The target is pseudoazurin from Hyphomicrobiales.

Target sequence: MGGSRAFAQDTSTGQASGAAAQTHEVQMLNKGSEGRPMQFEPAYLKIAPGDSVKFVATDKGHNSEAIPAMVPEGAETWKGKINEEITVTFDAEGIYGYKCAPHFGMGMVGLVQVGESPANLDAAETVKLPGKAKTRMAELIGQVGGAE

Starting minibinder sequence: DDKDAFYLIYLIHKIVRLFLKGKRPKLSKLIRMAKRLYIKYSGEDDEDEEYNEKKIRDMLRGTLMEIADDNFDEKEFEEFFKLWMAVKVDQ

A model of the two together, with the target as the first chain:
């Protein structure tokens, strides 16, 4: 006997997909909040895999580009043009060192940590960096949480 | 030390603007001043000439691209870079 069924309860509402990817902002500055010349802020940033970073051209004359020796093995690098507000999506876990190419010798560097596993930390610590970049990058690496 | 970094940026922008205006013979003194200031601020402690040259090339290219914007020309940059590198600081 056919007959229609009177009800089906459907509880599917608002599917919580895996954590929504976030876009973080990093400012490119002539002068940082503490008075240092030529700064990314925040210079150290920890994000989840799948998140993005937008490099904001707050001041003119800067770019963001990866330091190829300071990214996880097999990860893509990036190279923004001067004044370009590039957005980079990070999938592979590890640390990603980057610079403003014009101001690299003046110490304009940053570090993105993706996830909890800084597998390339030891390799990154051995990369030759010019002058102020060496000191500033060492400060940023010092903020990397321990890998579990 | 921060004051030197800000002045260095000013000098390099000035040099690039003058170069783009065709004032090439009058740049040597300014370039020498900028080179001395760069060495003082950055602390020349790297004997890798290729690495040092790349840093300088990137700095000058970035500044010229910023100022020339849509008028940036690779051949003109190479002329500027050659001019910059030819200026001797000390012997």
């Amino acid at each position: 006997m056919g007959g229609s069924r009177a009800f089906a309860q459907d509880t599917s509402t608002g599917q919580a997909s895996g954590a929504a990817a976030q876009t973080h902002e990093v400012q490119m500055l002539n002068k940082g909040s503490e008075g240092r010349p030529m700064q990314f802020e925040p210079a150290y940033l920890k994000i989840a895999p799948g998140d993005s970073v937008k490099f904001v051209a707050t001041d003119k004359g800067h770019n963001s580009e990866a330091i190829p020796a300071m990214v996880p093995e097999g990860a893509e690098t990036w190279k923004g043009k001067i004044n370009e507000e590039i957005t980079v999506t990070f999938d592979a876990e590890g640390i990603y060192g980057y610079k403003c190419a014009p101001h690299f010798g003046m110490g304009m560097v940053g570090l993105v940590q993706v996830g909890e596993s800084p597998a390339n930390l030891d390799a990154a610590e051995t990369v030759k960096l010019p002058g102020k970049a060496k000191t500033r990058m060492a400060e940023l690496i010092g903020q990397v949480g321990g890998a579990e | 030390d921060d004051k030197d970094a800000f002045y260095l940026i000013y000098l390099i922008h000035k040099i690039v603007r003058l170069f783009l205006k065709g004032k090439r013979p009058k740049l040597s003194k300014l370039i020498r001043m900028a080179k001395r200031l760069y060495i003082k601020y950055s602390g020349e402690d790297d004997e890798d000439e290729e690495y040092n040259e790349k840093k300088i090339r990137d700095m000058l290219r970035g500044t010229l691209m910023e100022i020339a914007d849509d008028n940036f020309d690779e051949k003109e940059f190479e002329e500027f870079f050659k001019l910059w590198m030819a200026v001797k600081v000390d012997q």

All structures and binding outcomes described here were predicted by computer, not measured.

## Step 1: Tyr41, Asp58 and Glu66

The binder bearing tyrosine 41 to glutamate, aspartate 58 to phenylalanine and glutamate 66 to asparagine was predicted to fall far short of the template (the best design so far, here the starting sequence). Tyr41, in helix 2, had rested against target Met106 and Lys132, while Asp58 and Glu66, in helix 3, had met target Ala101 and Gly61, respectively. The variant could not be placed reliably, and no single mutation could be blamed.

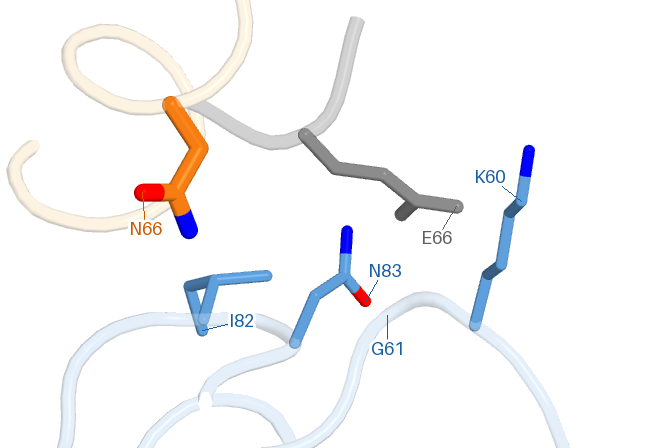
Glutamate 66 to asparagine, overlaid on the template's pose, with the old side chain gray, the new one orange, and target Lys60, Gly61, Ile82 and Asn83 blue. These views use one predicted model apiece and draw its polar contacts as dashes; the text counts only contacts that most of the models share.

## Step 2: Gly62

Against the template, the glycine 62 to methionine variant lost heavily on predicted affinity. Gly62, in helix 3, had just grazed target Ile82 and Pro102. A long side chain may not have fitted there, although the variant's position was too uncertain to tell.

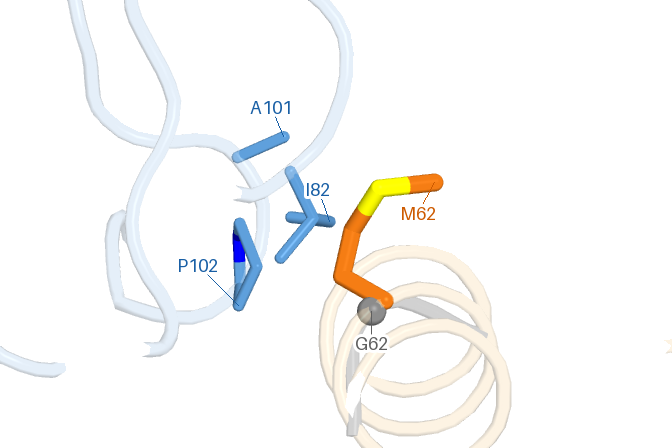
Glycine 62 to methionine, overlaid on the template's pose near target Ile82, Ala101 and Pro102.

## Step 3: Met59

Mutating methionine 59 to arginine greatly weakened predicted binding. Met59, in helix 3, had lain against target Pro102. No dependable complex emerged with arginine, whose charge was probably costly to bury beside the nonpolar proline ring.

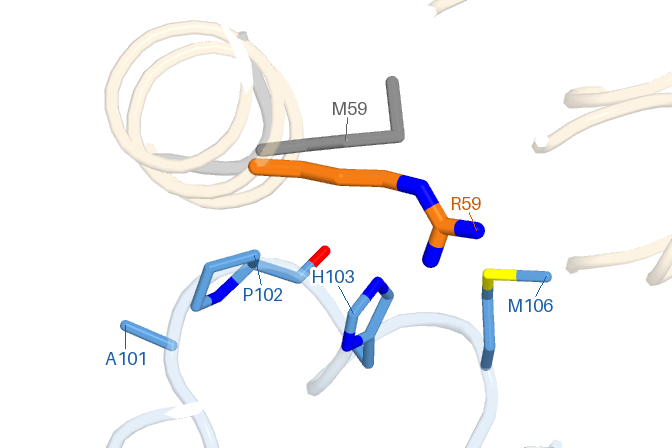
Methionine 59 to arginine, overlaid on the template's pose near target Pro102, His103 and Met106.

## Step 4: Gly62

In the model, glycine 62 to serine rendered the binder much less sticky toward the target. Like methionine, serine left the binding arrangement unresolved. That even a small side chain fared so poorly suggested that helix 3 needed a close approach to target Ile82 and Pro102.

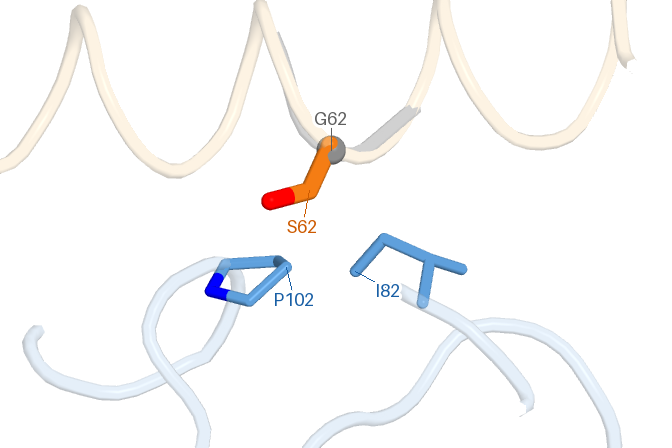
Glycine 62 to serine, overlaid on the template's pose near target Ile82 and Pro102.

## Step 5: Asp2, Phe6 and Asp48

The binder bearing aspartate 2 to glutamate, phenylalanine 6 to tyrosine and aspartate 48 to arginine underperformed the template in predicted binding. In helix 1, Asp2 and Phe6 had both contacted target Pro37, with Phe6 also reaching target Lys31. The loop residue Asp48 had brushed target Lys128, which an arginine might repel. Without a reliable structure, the three effects could not be separated.

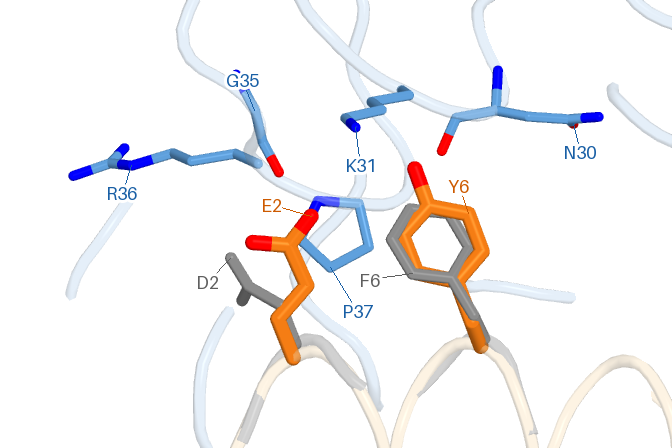
Phenylalanine 6 to tyrosine and aspartate 2 to glutamate, overlaid on the template's pose near target Lys31, Arg36 and Pro37.

## Step 6: Phe6

Against the template, the phenylalanine 6 to isoleucine variant lost by a wide margin on computed affinity. Its contacts could not be assigned with confidence. The flat ring had probably covered target Lys31 and Pro37 in a way that a shorter, branched side chain could not.

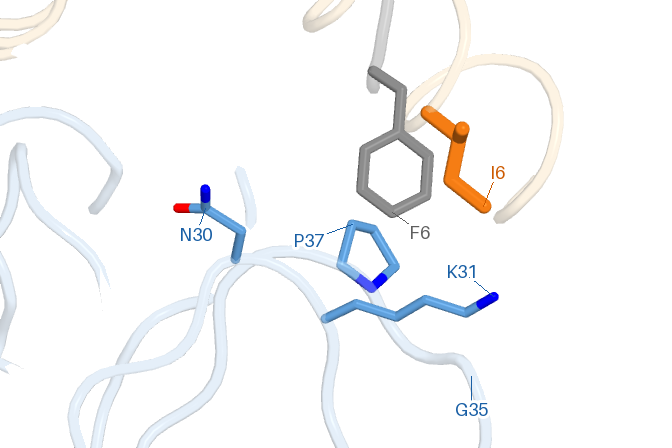
Phenylalanine 6 to isoleucine, with target Asn30, Lys31, Gly35 and Pro37.

## Step 7: Tyr51

Mutating tyrosine 51 to tryptophan sharply weakened modelled binding. Tyr51, in helix 3, had leaned on target Lys128 and Pro130 and formed a hydrogen bond to the backbone of that lysine. Tryptophan's extra bulk or missing hydroxyl could explain why the variant found no convincing fit.

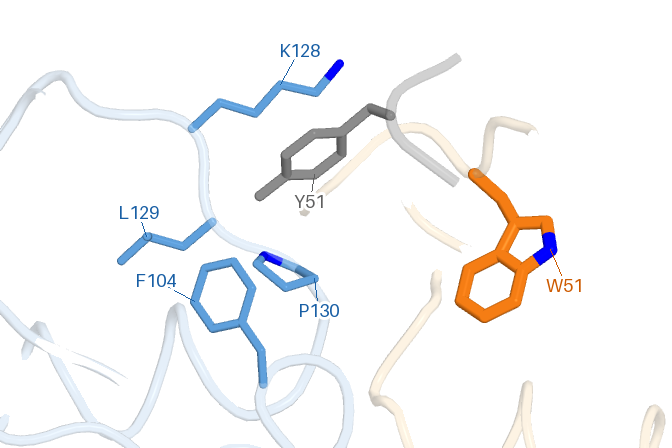
Tyrosine 51 to tryptophan, overlaid on the template's pose near target Phe104, Lys128 and Pro130.

## Step 8: Asp58

On its own, aspartate 58 to phenylalanine was predicted to make the binder far less sticky. The variant had no well-defined placement, perhaps because the ring crowded target Ala101. This mutation could thus have accounted for step 1, though the other two were not thereby shown to be harmless.

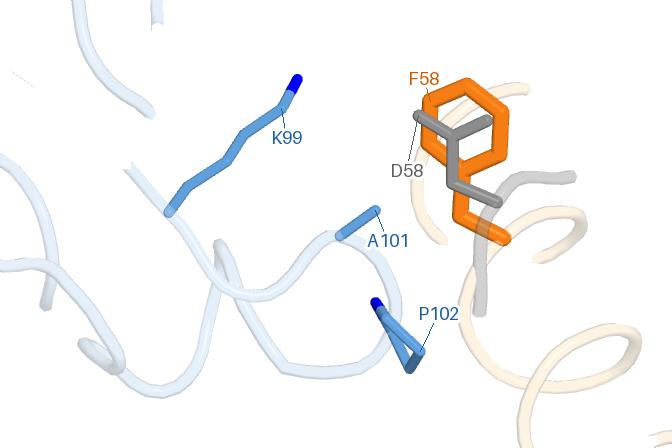
Aspartate 58 to phenylalanine, with target Lys99, Ala101 and Pro102.

## Step 9: Ser42

The binder bearing serine 42 to glycine was predicted to perform far below the template. Ser42, in helix 2, had made only glancing contact with target Gly105 and Gly131. Glycine may have removed that foothold or loosened the helix, but the modelled complex was too doubtful to say.

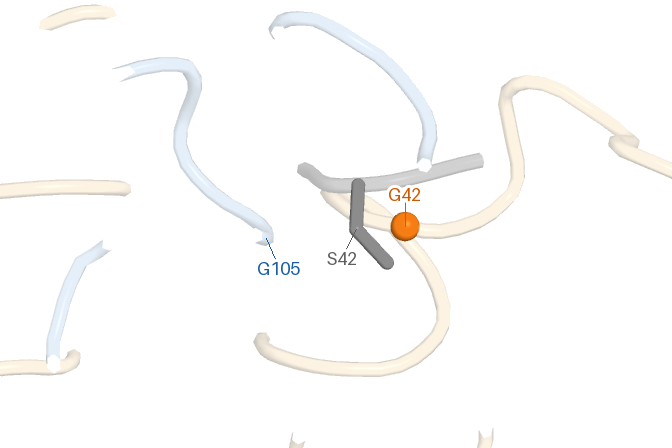
Serine 42 to glycine, overlaid on the template's pose near target Gly105.

## Step 10: Ser42

Against the template, the serine 42 to valine variant won decisively on predicted affinity. Val42 settled against target Gly105. Elsewhere, binder Met65 gained contact with target Ile82 and binder Glu66 with target Lys60, although binder Tyr51 lost its hydrogen bond. Together with step 9, this suggested that added nonpolar bulk filled space over the target's glycine. The variant became the template.

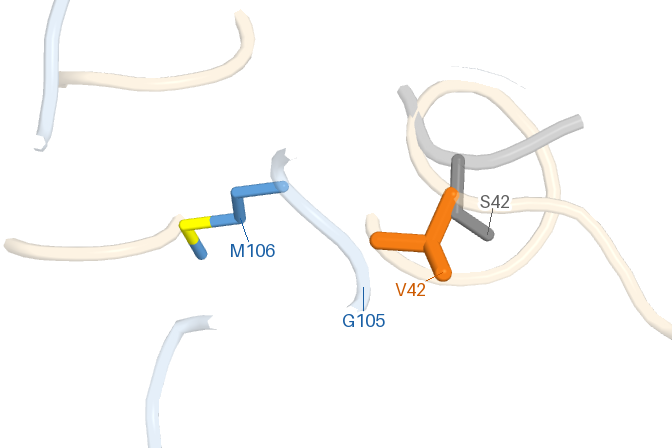
Serine 42 to valine, with target Gly105 and Met106.

## Step 11: Lys55

Mutating lysine 55 to leucine improved predicted binding. Lys55, in helix 3, had touched target Pro130; leucine kept that contact and added target Phe104. A hydrophobic side chain presumably suited these nonpolar rings better than a charged one. The mutation was carried forward.

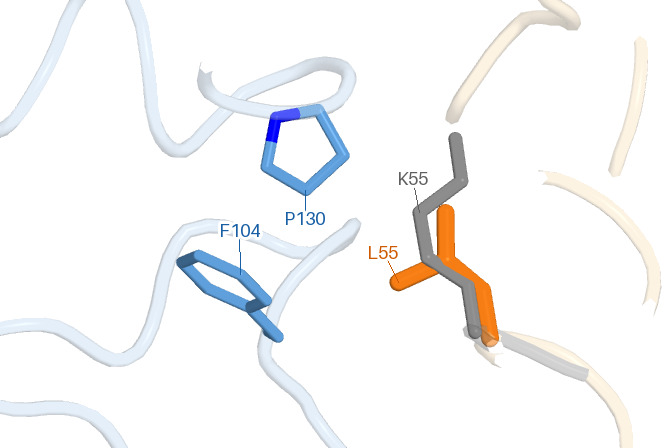
Lysine 55 to leucine, with target Phe104 and Pro130.

## Step 12: Glu66

In the model, glutamate 66 to valine left the binder about as sticky as before. Both side chains lay against target Lys60 and Gly61, so the negative charge appeared dispensable. The template kept Glu66.

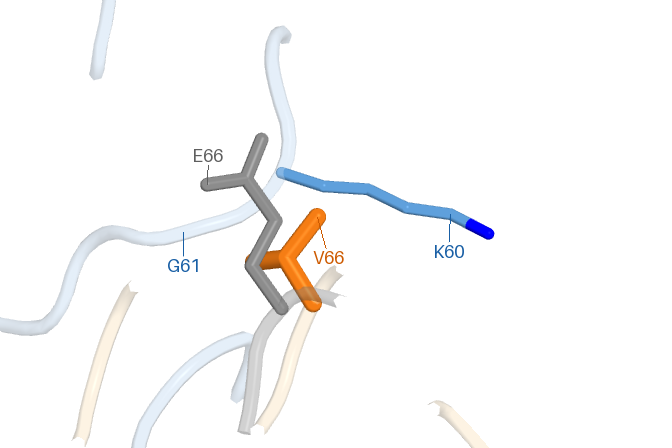
Glutamate 66 to valine, with target Lys60 and Gly61.

## Step 13: Asp2, Asp45 and Met59

The binder bearing aspartate 2 to methionine, aspartate 45 to proline and methionine 59 to leucine outperformed the template in predicted binding. Met2 retained the contact with target Pro37 and extended to target Arg36. Leu59 sat against target Pro102, which Met59 had only skimmed in this template.

In the binder's loop, Pro45 gave up a salt bridge to target Lys128, but neighboring Asp46 formed one. Binder Val42 also reached target Met106. Broader nonpolar contact was a plausible cause of the gain, though no mutation could be credited alone. All three entered the template.

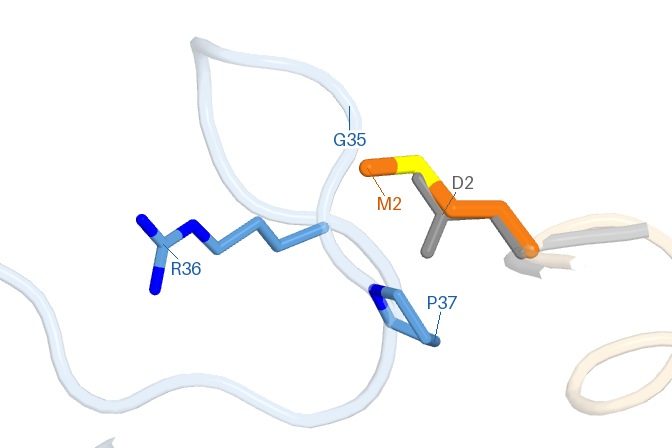
Aspartate 2 to methionine, with target Gly35, Arg36 and Pro37.

## Step 14: Met2, Ala5 and Phe6

Against the template, the variant combining methionine 2 to valine, alanine 5 to phenylalanine and phenylalanine 6 to isoleucine lost heavily on computed affinity. Phe5 added target Met106 to alanine's contact with target Pro37, but binder Val42 lost its hold on that methionine. Val2 only grazed target Gly35 and Pro37, and Ile6 made no lasting contact. Step 6 made the removal of Phe6 a likely contributor.

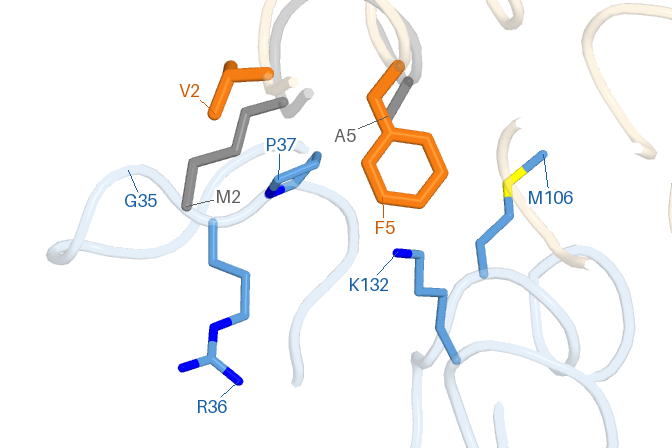
Alanine 5 to phenylalanine and methionine 2 to valine, with target Arg36, Pro37 and Met106.

## Step 15: Met2, Ile9 and Asp58

Together, methionine 2 to glutamate, isoleucine 9 to proline and aspartate 58 to glutamate weakened predicted binding. Glu2 lost methionine's contacts with target Arg36 and Pro37. Ile9 had spanned target Met38 and Met106, whereas proline reached only the former and may also have distorted helix 1. Glu58 still met target Ala101, and binder Leu59 gained target Met106, evidently without making up the difference.

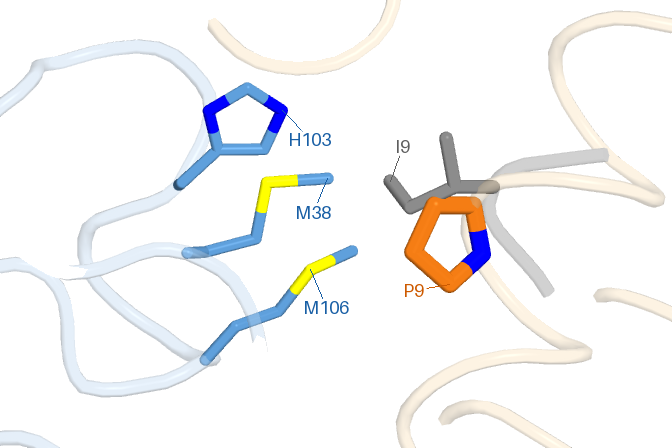
Isoleucine 9 to proline, with target Met38, His103 and Met106.

## Step 16: Phe6, Asp46 and Leu55

Phenylalanine 6 to arginine, aspartate 46 to phenylalanine and leucine 55 to isoleucine were jointly predicted to render the binder less sticky. Arg6 replaced the ring's contacts with a positive charge near target Lys31, a likely repulsion. Phe46 traded the salt bridge for contact with target Leu129 and Pro130. Ile55 no longer reached target Phe104, and binder Tyr51 lost target Pro130. Any of these changes could have contributed.

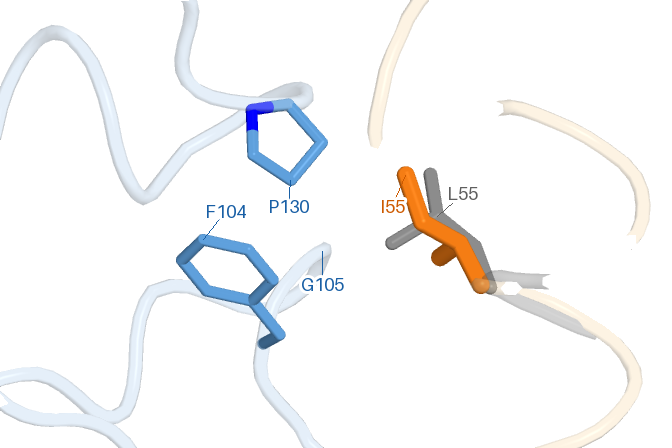
Leucine 55 to isoleucine, with target Phe104, Gly105 and Pro130.

## Step 17: Asp48

The binder bearing aspartate 48 to glutamine greatly underperformed the template in predicted binding. Its location on the target became uncertain, which the faint contact of Asp48 with target Lys128 did not explain. The aspartate may have shaped the binder's loop or attracted the lysine from a distance.

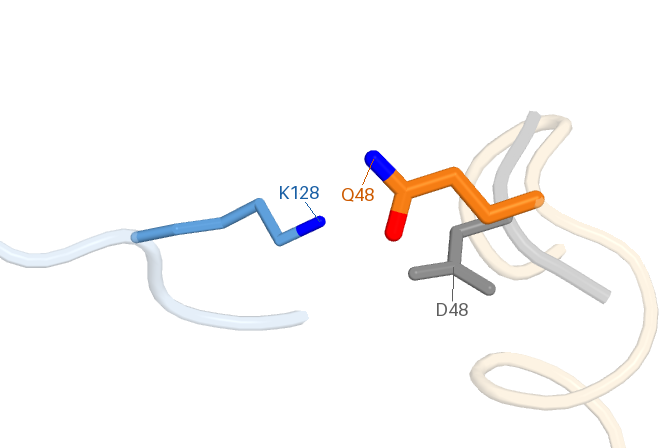
Aspartate 48 to glutamine, overlaid on the template's pose near target Lys128.

## Step 18: Glu66

Against the template, the glutamate 66 to leucine variant lost by a large margin on predicted affinity. No trustworthy complex was obtained. Because valine had been tolerated beside target Lys60 and Gly61, loss of charge alone was an unlikely cause. Leucine's shape or the newer template may have mattered, but the contacts gave no answer.

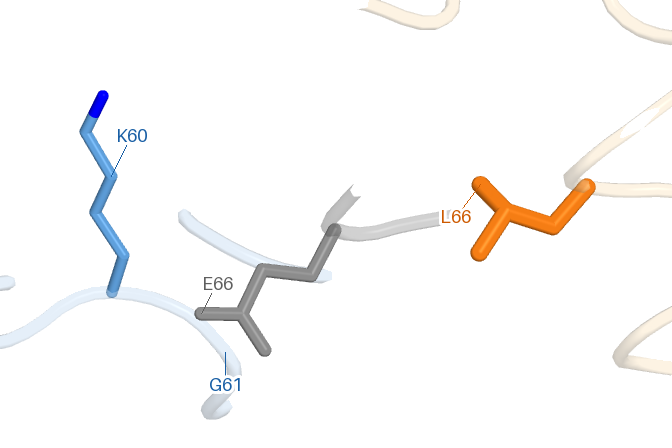
Glutamate 66 to leucine, overlaid on the template's pose near target Lys60 and Gly61.

## What the predictions favored

The best design was the template from step 13, predicted to bind far better than the start. It carried aspartate 2 to methionine, serine 42 to valine, aspartate 45 to proline, lysine 55 to leucine and methionine 59 to leucine.

Final sequence: DMKDAFYLIYLIHKIVRLFLKGKRPKLSKLIRMAKRLYIKYVGEPDEDEEYNEKLIRDLLRGTLMEIADDNFDEKEFEEFFKLWMAVKVDQ

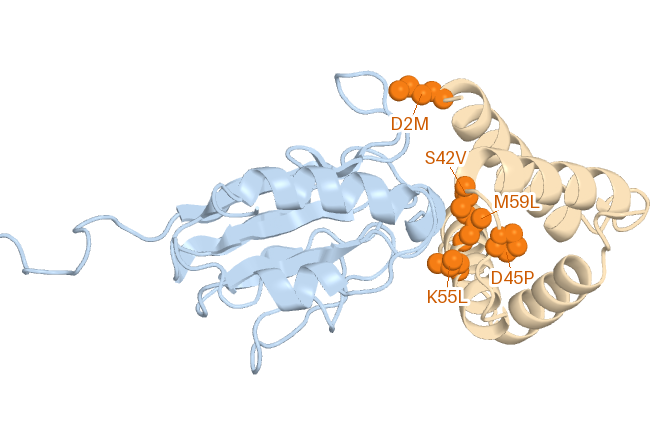
The final complex, with the target pale blue, the binder pale orange and the side chains that differ from the start as orange spheres.

The predictions favored medium-sized nonpolar side chains against the target's Pro102, Phe104, Gly105, Met106 and Pro130. The clearest evidence came from binder Val42 and Leu55, each tested alone; Leu59 was favored only as part of a group. Binder Leu8, Ile9 and Tyr41 completed the cover over target Met106. Around target Pro37, the preferred binder residues were the aromatic Phe6 and, less certainly, the long Met2 and small Ala5.

Polar interactions centered on target Lys128. In the final model it formed a salt bridge with binder Asp46 and, once again, a backbone hydrogen bond with binder Tyr51. The predictions also favored keeping binder Asp48 nearby.

On the binder, they argued against adding a side chain at position 62, and against isoleucine at 6, glycine at 42, tryptophan at 51, phenylalanine at 58, arginine at 59 and leucine at 66. Added hydrophobicity appeared to help only where the shape fitted, and lightly engaged residues such as binder Asp48 and Gly62 were not necessarily free to change.